Side-chain replacements in an antibody Fv directed at a bacterial CsbD family protein

Target, a CsbD family protein: MNAEILKGKWKEIKGEVKTKWGKLTDDDLTTVEGNEEKLLGLLQQRYGYARDKAEQDYKEFMDRYVKTDSTKR

Starting Fv, heavy and light variable domains: VH: QVQLQESGPGLVKPSETLSLTCSVSGGSVSDYFLTWIRQPPGKGLEWVGYINSVGITYYNPSLKSRITISVAPSKNHFSLELTSMTAADTAVYYCARGTRDQPSVLEYWGQGTLVTVSS VL: DIVMTQSPVSLPVTPGEPASISCNSSQSLQTSLGRNILDWYLQKPGQSPKLMIYLASKRFFGVPDRFSGSGSGTDFTLKISRVEAEDVGVYYCMQTLKHPFTFGPGTRVDIK

Computed backbone of the complex, before any changes:
Amino acid sequence: MNAEILKGKWKEIKGEVKTKWGKLTDDDLTTVEGNEEKLLGLLQQRYGYARDKAEQDYKEFMDRYVKTDSTKR
Amino acid sequence: QVQLQESGPGLVKPSETLSLTCSVSGGSVSDYFLTWIRQPPGKGLEWVGYINSVGITYYNPSLKSRITISVAPSKNHFSLELTSMTAADTAVYYCARGTRDQPSVLEYWGQGTLVTVSS
Amino acid sequence: DIVMTQSPVSLPVTPGEPASISCNSSQSLQTSLGRNILDWYLQKPGQSPKLMIYLASKRFFGVPDRFSGSGSGTDFTLKISRVEAEDVGVYYCMQTLKHPFTFGPGTRVDIK
Repeated sequence: MNAEILKGKWKEIKGEVKTKWGKLTDDDLTTVEGNEEKLLGLLQQRYGYARDKAEQDYKEFMDRYVKTDSTKR
Repeated sequence: QVQLQESGPGLVKPSETLSLTCSVSGGSVSDYFLTWIRQPPGKGLEWVGYINSVGITYYNPSLKSRITISVAPSKNHFSLELTSMTAADTAVYYCARGTRDQPSVLEYWGQGTLVTVSS
Repeated sequence: DIVMTQSPVSLPVTPGEPASISCNSSQSLQTSLGRNILDWYLQKPGQSPKLMIYLASKRFFGVPDRFSGSGSGTDFTLKISRVEAEDVGVYYCMQTLKHPFTFGPGTRVDIK
């Protein structure tokens, strides 16, 4: 679900990802290309997170995005 | 390509401090998780600890007060210091570097260096 | 601490036959996104460990497809569909979900 949404709506989500995680560079975001595993890896590398923390923060971000997107319908 | 090499003394006296250096060639220490693992002769692998890509360290609680892991990016090295050595610390010590996309997954390992603690 | 166990301790094998190694964790290794943070390493005699499987089931680059990983939560398996002589060594599972990171005790695979 999150992985499919991230991949399918990457152009829309990318700006919010950069806002949320300001340490991700423009080159980093180009590398991600909506790939969930690449985003999680970059969150770990740029923020020094263990996998559990990276996944938790990513899930919270995507839950808010999905919730916000559905209320705009 | 990427190669890791441990260096340091092979023999350490009881109560002394072990200092090991891991040299990285063909790649970088920057922006990776950098890990130390040890293996007592004839026994299994034990995680010693790591330094993450932003300089925060995490150590095995069984060793916690005795461990220091550090990185020297200008030399492309990272290091382990283990204080107050005893016979129980005799082991092969490995350095390892995580993958880019899976930082805690240990893609590259050094050859290992045997450290013997003896009087 | 997450305690990792492995069985069997020793696994004598005949080349060409299948082998199966179990790894169990004291706590679930599954994240809220459904990943299982469990890796497998092979240490051949006289060598450093090398990565075989990550995320429970993904083969690392260059690992032959006779190796497969499976499992979820607390129960994981490494299978070798047809054992070759070069597969001899000690197989370790490792969790990197929570600090401290922990290895299983190892399973020794030897030729009969």

The site was a largely helical surface running from target E36 to E55, with a loop at G48–A50. The heavy chain lay mainly against Q44–G48, and the light chain against E36, E37 and R51–K59. All structures and binding outcomes here are predictions, with no measured affinities behind them.

Fv residues are marked heavy or light and numbered sequentially along each chain; unmarked residues are the target's. Each variant was built on the current lead, initially the starting Fv, and compared with it.

Variant 1. Heavy N52→Y + heavy P103→K + light L33→I replaced residues that contacted G48, Q44/Q45 and E55/Y58/K59, respectively. The combination was strongly disfavored by the calculation. No reliable binding pose emerged, so the loss could not be traced to any one replacement.

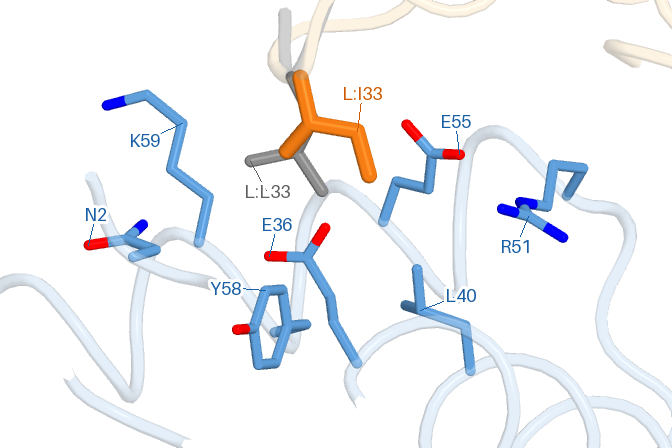
Light L33→I near target E55, Y58 and K59, with the old side chain gray, the new one orange and target residues blue. Here and below, any dashes link polar atoms that lie close in one sampled model; the description keeps to bonds found in a majority of the models.

Variant 2. Light L33→F alone put an aromatic ring where leucine rested on E55, Y58 and K59. It ranked lower. Phenylalanine kept those partners and added N2 and E36, so the contacts did not explain the decline; the rigid ring may have fitted less comfortably.

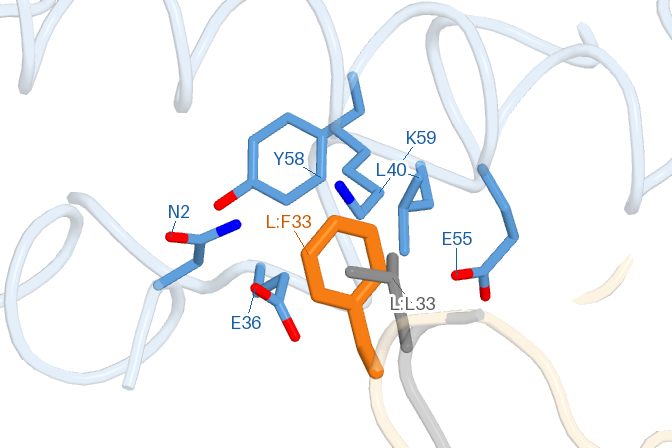
Light L33→F among target N2, E36, E55, Y58 and K59.

Variant 3. Light S32→E introduced an acid where serine lay against K59. The ranking was essentially unchanged. Glutamate touched the lysine without forming a salt bridge, suggesting that a nearby opposite charge was not enough.

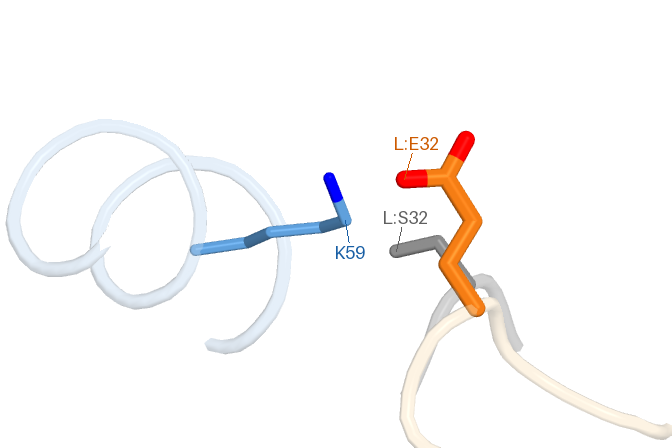
Light S32→E beside target K59.

Variant 4. Heavy D101→I + heavy P103→Q + light T96→D altered a salt bridge to K38, packing against Q44/Q45 and a glancing contact with R51. The set was computed to be neutral. Heavy I101 leaned on E37, heavy Q103 hydrogen-bonded to Q45, and light D96 stayed marginal. Either the salt bridge mattered little or the new contacts offset its loss.

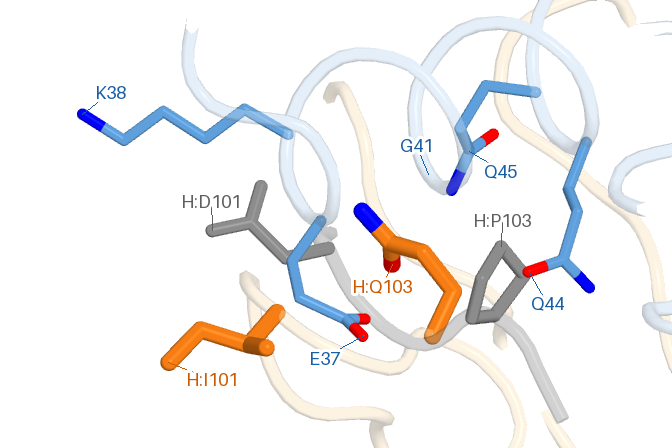
Heavy P103→Q + heavy D101→I near target E37, K38, Q44 and Q45.

Variant 5. Heavy N52→H + heavy Q102→W + heavy P103→Y placed aromatic rings where the old residues had bonded to the G48 backbone, bonded to E37/R51 and packed against Q44/Q45. This variant ranked far lower. Heavy H52 found the Q44 and Q45 backbone, but heavy W102 only grazed the target and heavy Y103 made no lasting contact. Lost CDR-H3 contacts were a plausible cause.

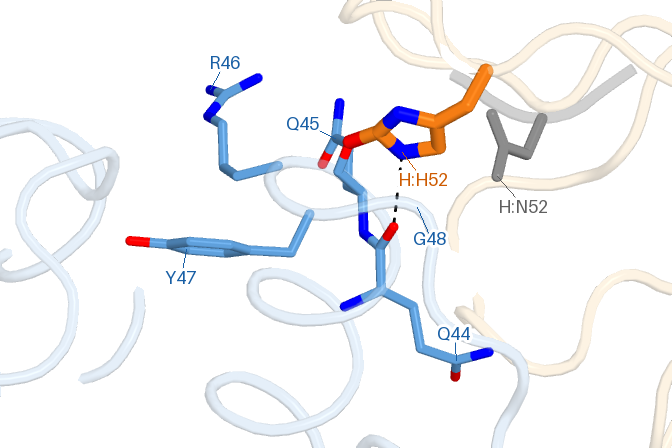
Heavy N52→H beside target Q44–G48.

Variant 6. Heavy D101→V alone removed the salt bridge to K38. It was computed to be favorable and became the current lead. Valine packed against K38, while heavy R100 gained a salt bridge to D28 and contact with L42, and heavy P103 reached G41. Although heavy Q102 lost its bond to R51, the loop appeared to settle better around a small nonpolar residue, which is cheaper to shield from water than aspartate.

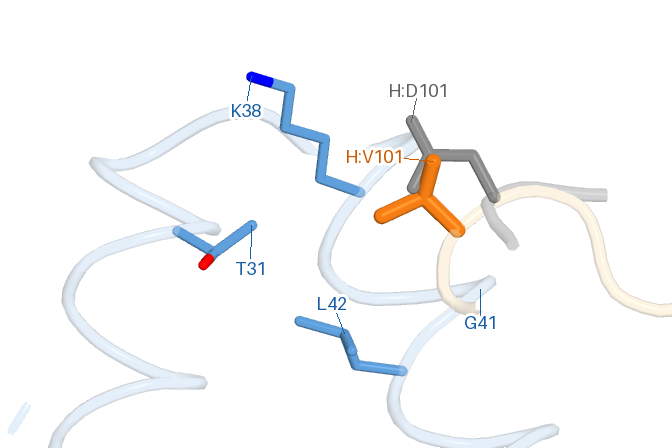
Heavy D101→V near target K38, G41 and L42.

Variant 7. Heavy D31→F + heavy V101→S + light L55→A changed a residue bonded through its backbone to Q45 and two that packed against K38 and E37. The calculation disfavored them. Heavy F31 kept the backbone bond, heavy S101 shifted to E37 and R51, and light A55 lost contact. Reduced nonpolar packing may have contributed, as may heavy F33 and heavy N52 leaving G48.

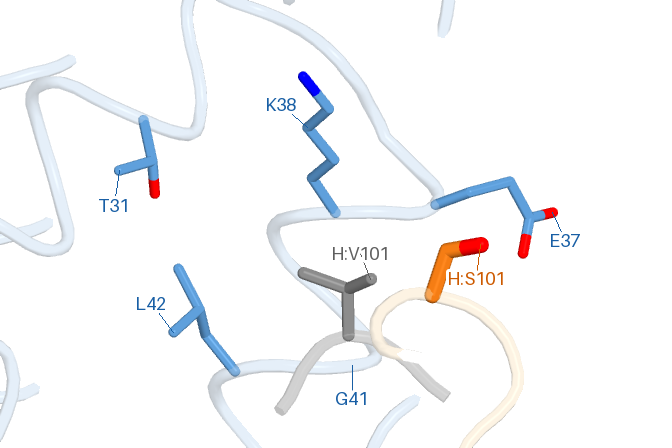
Heavy V101→S near target E37, K38 and G41.

Variant 8. Heavy D31→N + heavy S53→G + light R35→K involved a backbone bond to Q45, hydrogen bonds to the Q44, Q45 and G48 backbone, and salt bridges to E36 and E37. The result was expected to reduce affinity. Heavy N31 added a bond to R46, but heavy G53 hardly reached Q45 and light K35 paired only with E37. The missing hydroxyl and the narrower reach of lysine's charged group were both possible causes.

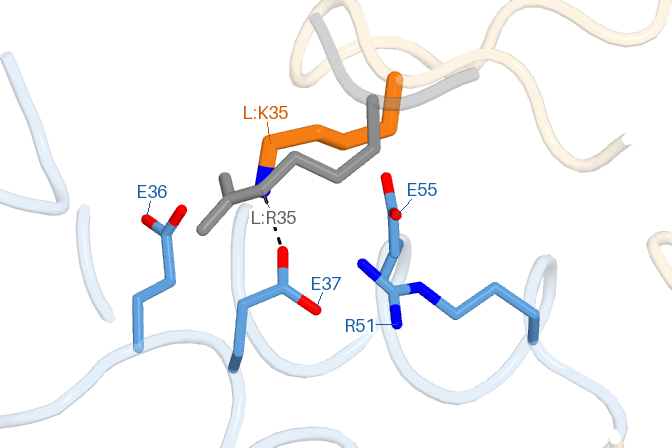
Light R35→K near target E36, E37 and R51.

Variant 9. Heavy V54→I + heavy S104→I enlarged one residue resting on Y47/G48 and another just brushing Q44. The pair was computed to be highly unfavorable. Heavy I54 retained only Y47, heavy I104 gained nothing, and heavy R100 lost its packing against L42 and Q45. These modest changes did not fully account for so large a drop.

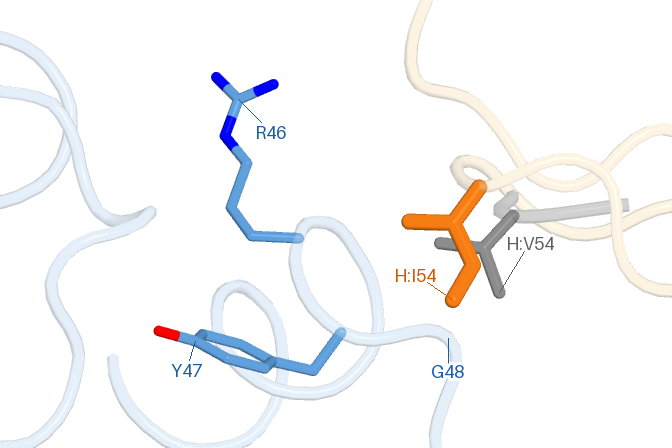
Heavy V54→I beside target R46, Y47 and G48.

Variant 10. Heavy R100→S + light T31→D + light S32→G replaced an arginine engaging D28, L42 and Q45, a threonine hydrogen-bonded to E55, and a serine against K59. The variant ranked much lower, and its pose could not be modelled with confidence. Repulsion between light D31 and E55 was conceivable, but so was a penalty for losing the arginine's contacts.

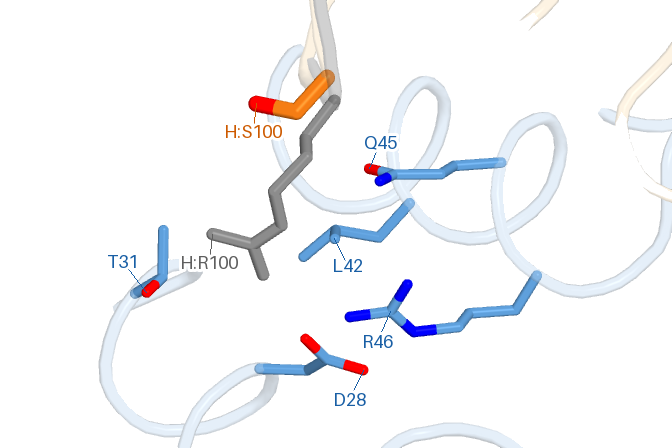
Heavy R100→S near target D28, L42, Q45 and R46.

Variant 11. Heavy F33→I + light S32→K exchanged a ring packed against Q44/G48 and the serine next to K59. The pair ranked higher and was carried forward. Heavy I33 had no persistent contact, and light K32 still touched K59. CDR-H2 shifted, however: heavy N52 moved its bond from the G48 to the Q45 backbone, and heavy S53 and heavy V54 engaged R46. Removing the ring may have allowed this, although neither replacement was tested alone.

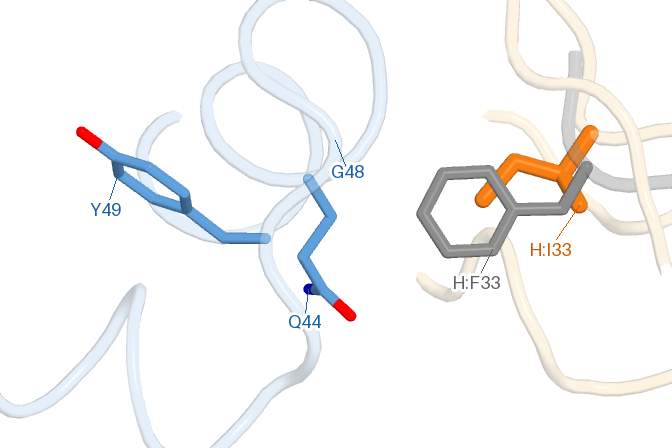
Heavy F33→I near target Q44, G48 and Y49.

Variant 12. Heavy N52→S + heavy V54→S + heavy Y58→Q changed CDR-H2 residues that contacted the Q45 backbone, R46 and G48, respectively. The set was expected to enhance affinity and became the current lead. Both serines hydrogen-bonded to the R46 backbone, heavy Q58 kept the bond to G48, and heavy Y50 gained a bond and packing there. Small hydroxyl side chains probably suited the exposed backbone at this helix end, though the gain belonged to the three together.

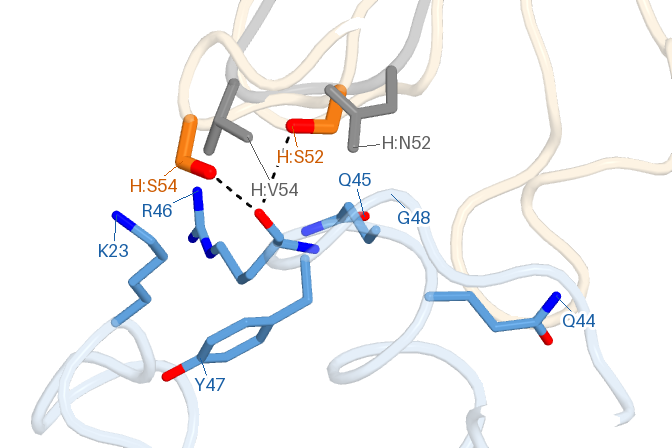
Heavy N52→S + heavy V54→S along target Q44–G48.

Variant 13. Heavy R100→L replaced an arginine that by then only skimmed Q45. Predicted affinity stayed level, and the current lead was retained. Leucine bonded to Q45 through its backbone, which needs no particular side chain. The arginine therefore seemed dispensable in this lead, whatever its earlier role.

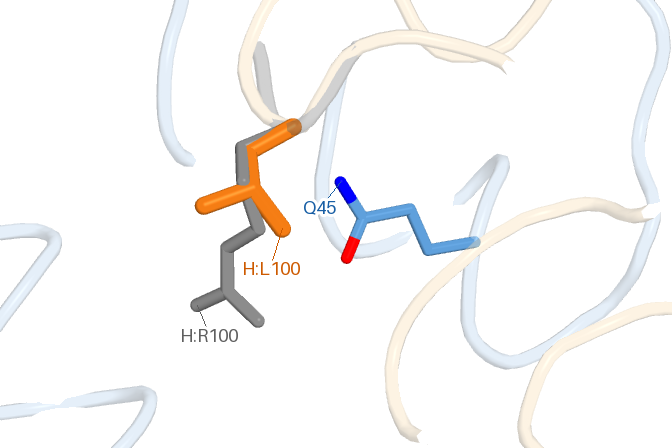
Heavy R100→L beside target Q45.

Variant 14. Heavy D31→V + light K32→P + light L97→K affected a salt bridge to R46, a faint contact with E55, and a leucine that packed against D52 and made backbone bonds with R51/D52. The calculation showed no clear preference. Heavy V31 made little contact, light P32 rested on E55/Q56, and light K97 kept the D52 contacts without forming a salt bridge. Gains and losses may have cancelled.

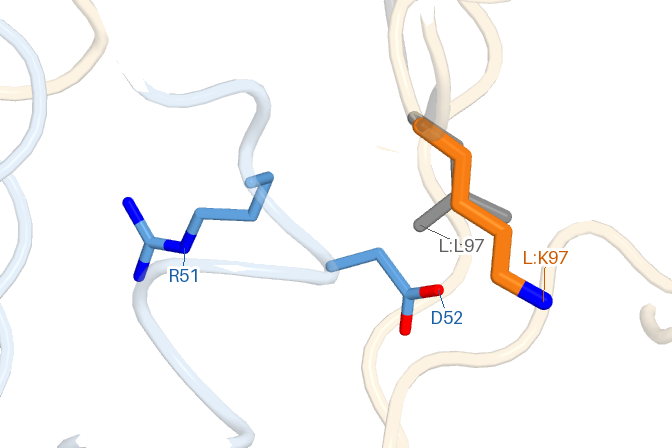
Light L97→K beside target R51 and D52.

Variant 15. Light T31→H + light R35→N replaced the threonine bonded to E55 and the arginine salt-bridged to E37. The pair was computed to be unfavorable. Light H31 preserved the E55 bond and added contact with D52, whereas light N35 offered E37 only a neutral hydrogen bond. Loss of positive charge at this acidic patch was the likelier explanation.

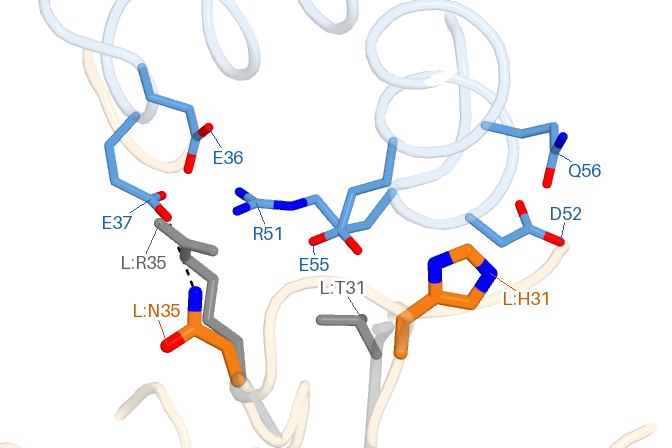
Light T31→H + light R35→N near target E36, E37, D52 and E55.

Variant 16. Heavy Y50→G + heavy S54→K + light L97→M changed residues bonded to the backbone of G48, R46 and R51/D52, respectively. The variant ranked below the current lead. Heavy G50 lost contact, heavy Q58 released G48, and heavy K54 brought a positive charge against K23 and R46; light M97 still held D52. Lost backbone bonds and charge repulsion probably both contributed.

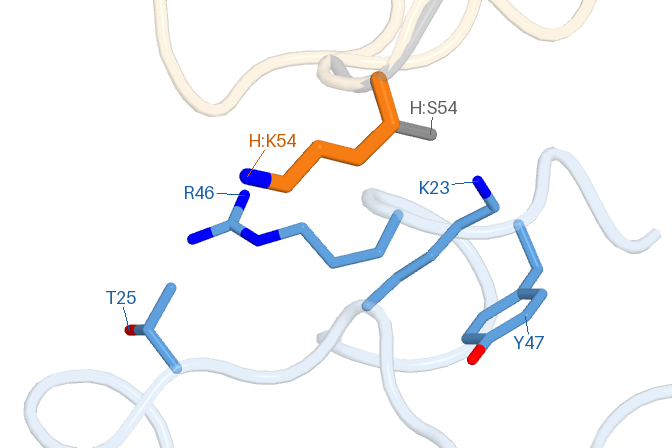
Heavy S54→K near target K23, R46 and Y47.

Variant 17. Heavy I56→A shortened a side chain packed against K23 and Y47. It ranked about equally and was not adopted. Alanine barely reached Y47 and G48, and heavy Q58 lost its G48 bond, suggesting that neither that packing nor that bond was essential.

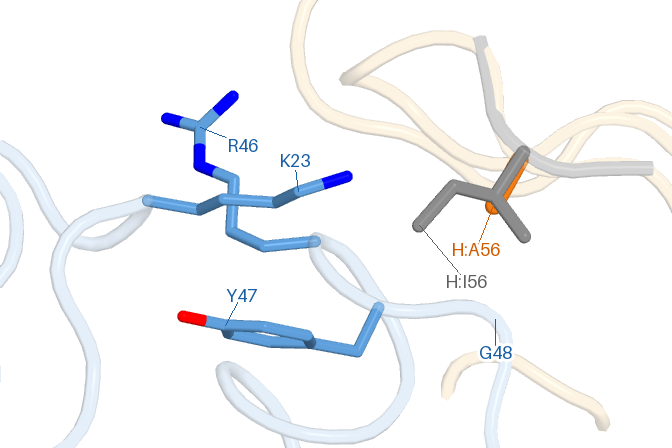
Heavy I56→A near target K23, Y47 and G48.

The best design was variant 12, which carried heavy F33→I + heavy N52→S + heavy V54→S + heavy Y58→Q + heavy D101→V + light S32→K. It ranked far higher than the starting Fv, with a confidently modelled interface.

Final Fv: VH: QVQLQESGPGLVKPSETLSLTCSVSGGSVSDYILTWIRQPPGKGLEWVGYISSSGITQYNPSLKSRITISVAPSKNHFSLELTSMTAADTAVYYCARGTRVQPSVLEYWGQGTLVTVSS VL: DIVMTQSPVSLPVTPGEPASISCNSSQSLQTKLGRNILDWYLQKPGQSPKLMIYLASKRFFGVPDRFSGSGSGTDFTLKISRVEAEDVGVYYCMQTLKHPFTFGPGTRVDIK

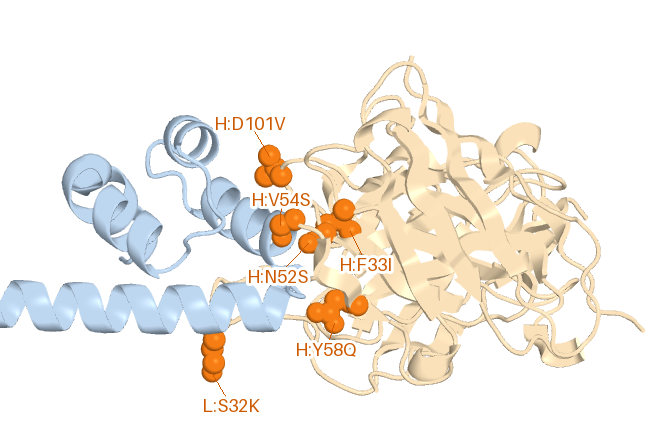
The final complex, with the target pale blue, the Fv pale orange and side chains that differ from the start shown as orange spheres.

For this target, the predictions favored small hydrogen-bonding residues along the Q45–G48 backbone: serines at heavy 52–54, supported by heavy Y50 at G48 and isoleucine in place of the ring at heavy 33. In CDR-H3 they favored valine over aspartate at heavy 101, in a loop where heavy Q102 bonded to E37 and heavy P103 lay against G41, Q44 and Q45. The best-ranked design also held the acidic residues with light R35 at E37, light T31 and light L33 at E55, and the backbone of light 97 at D52. Light 32, heavy 56 and, in the final setting, heavy 100 appeared more tolerant.

The calculation disfavored phenylalanine at light 33. It also disfavored variants with aromatic rings at heavy 52, 102 or 103, larger residues at heavy 54, glycine at heavy 50 or 53, or no arginine at light 35, although those replacements were only tested in combination.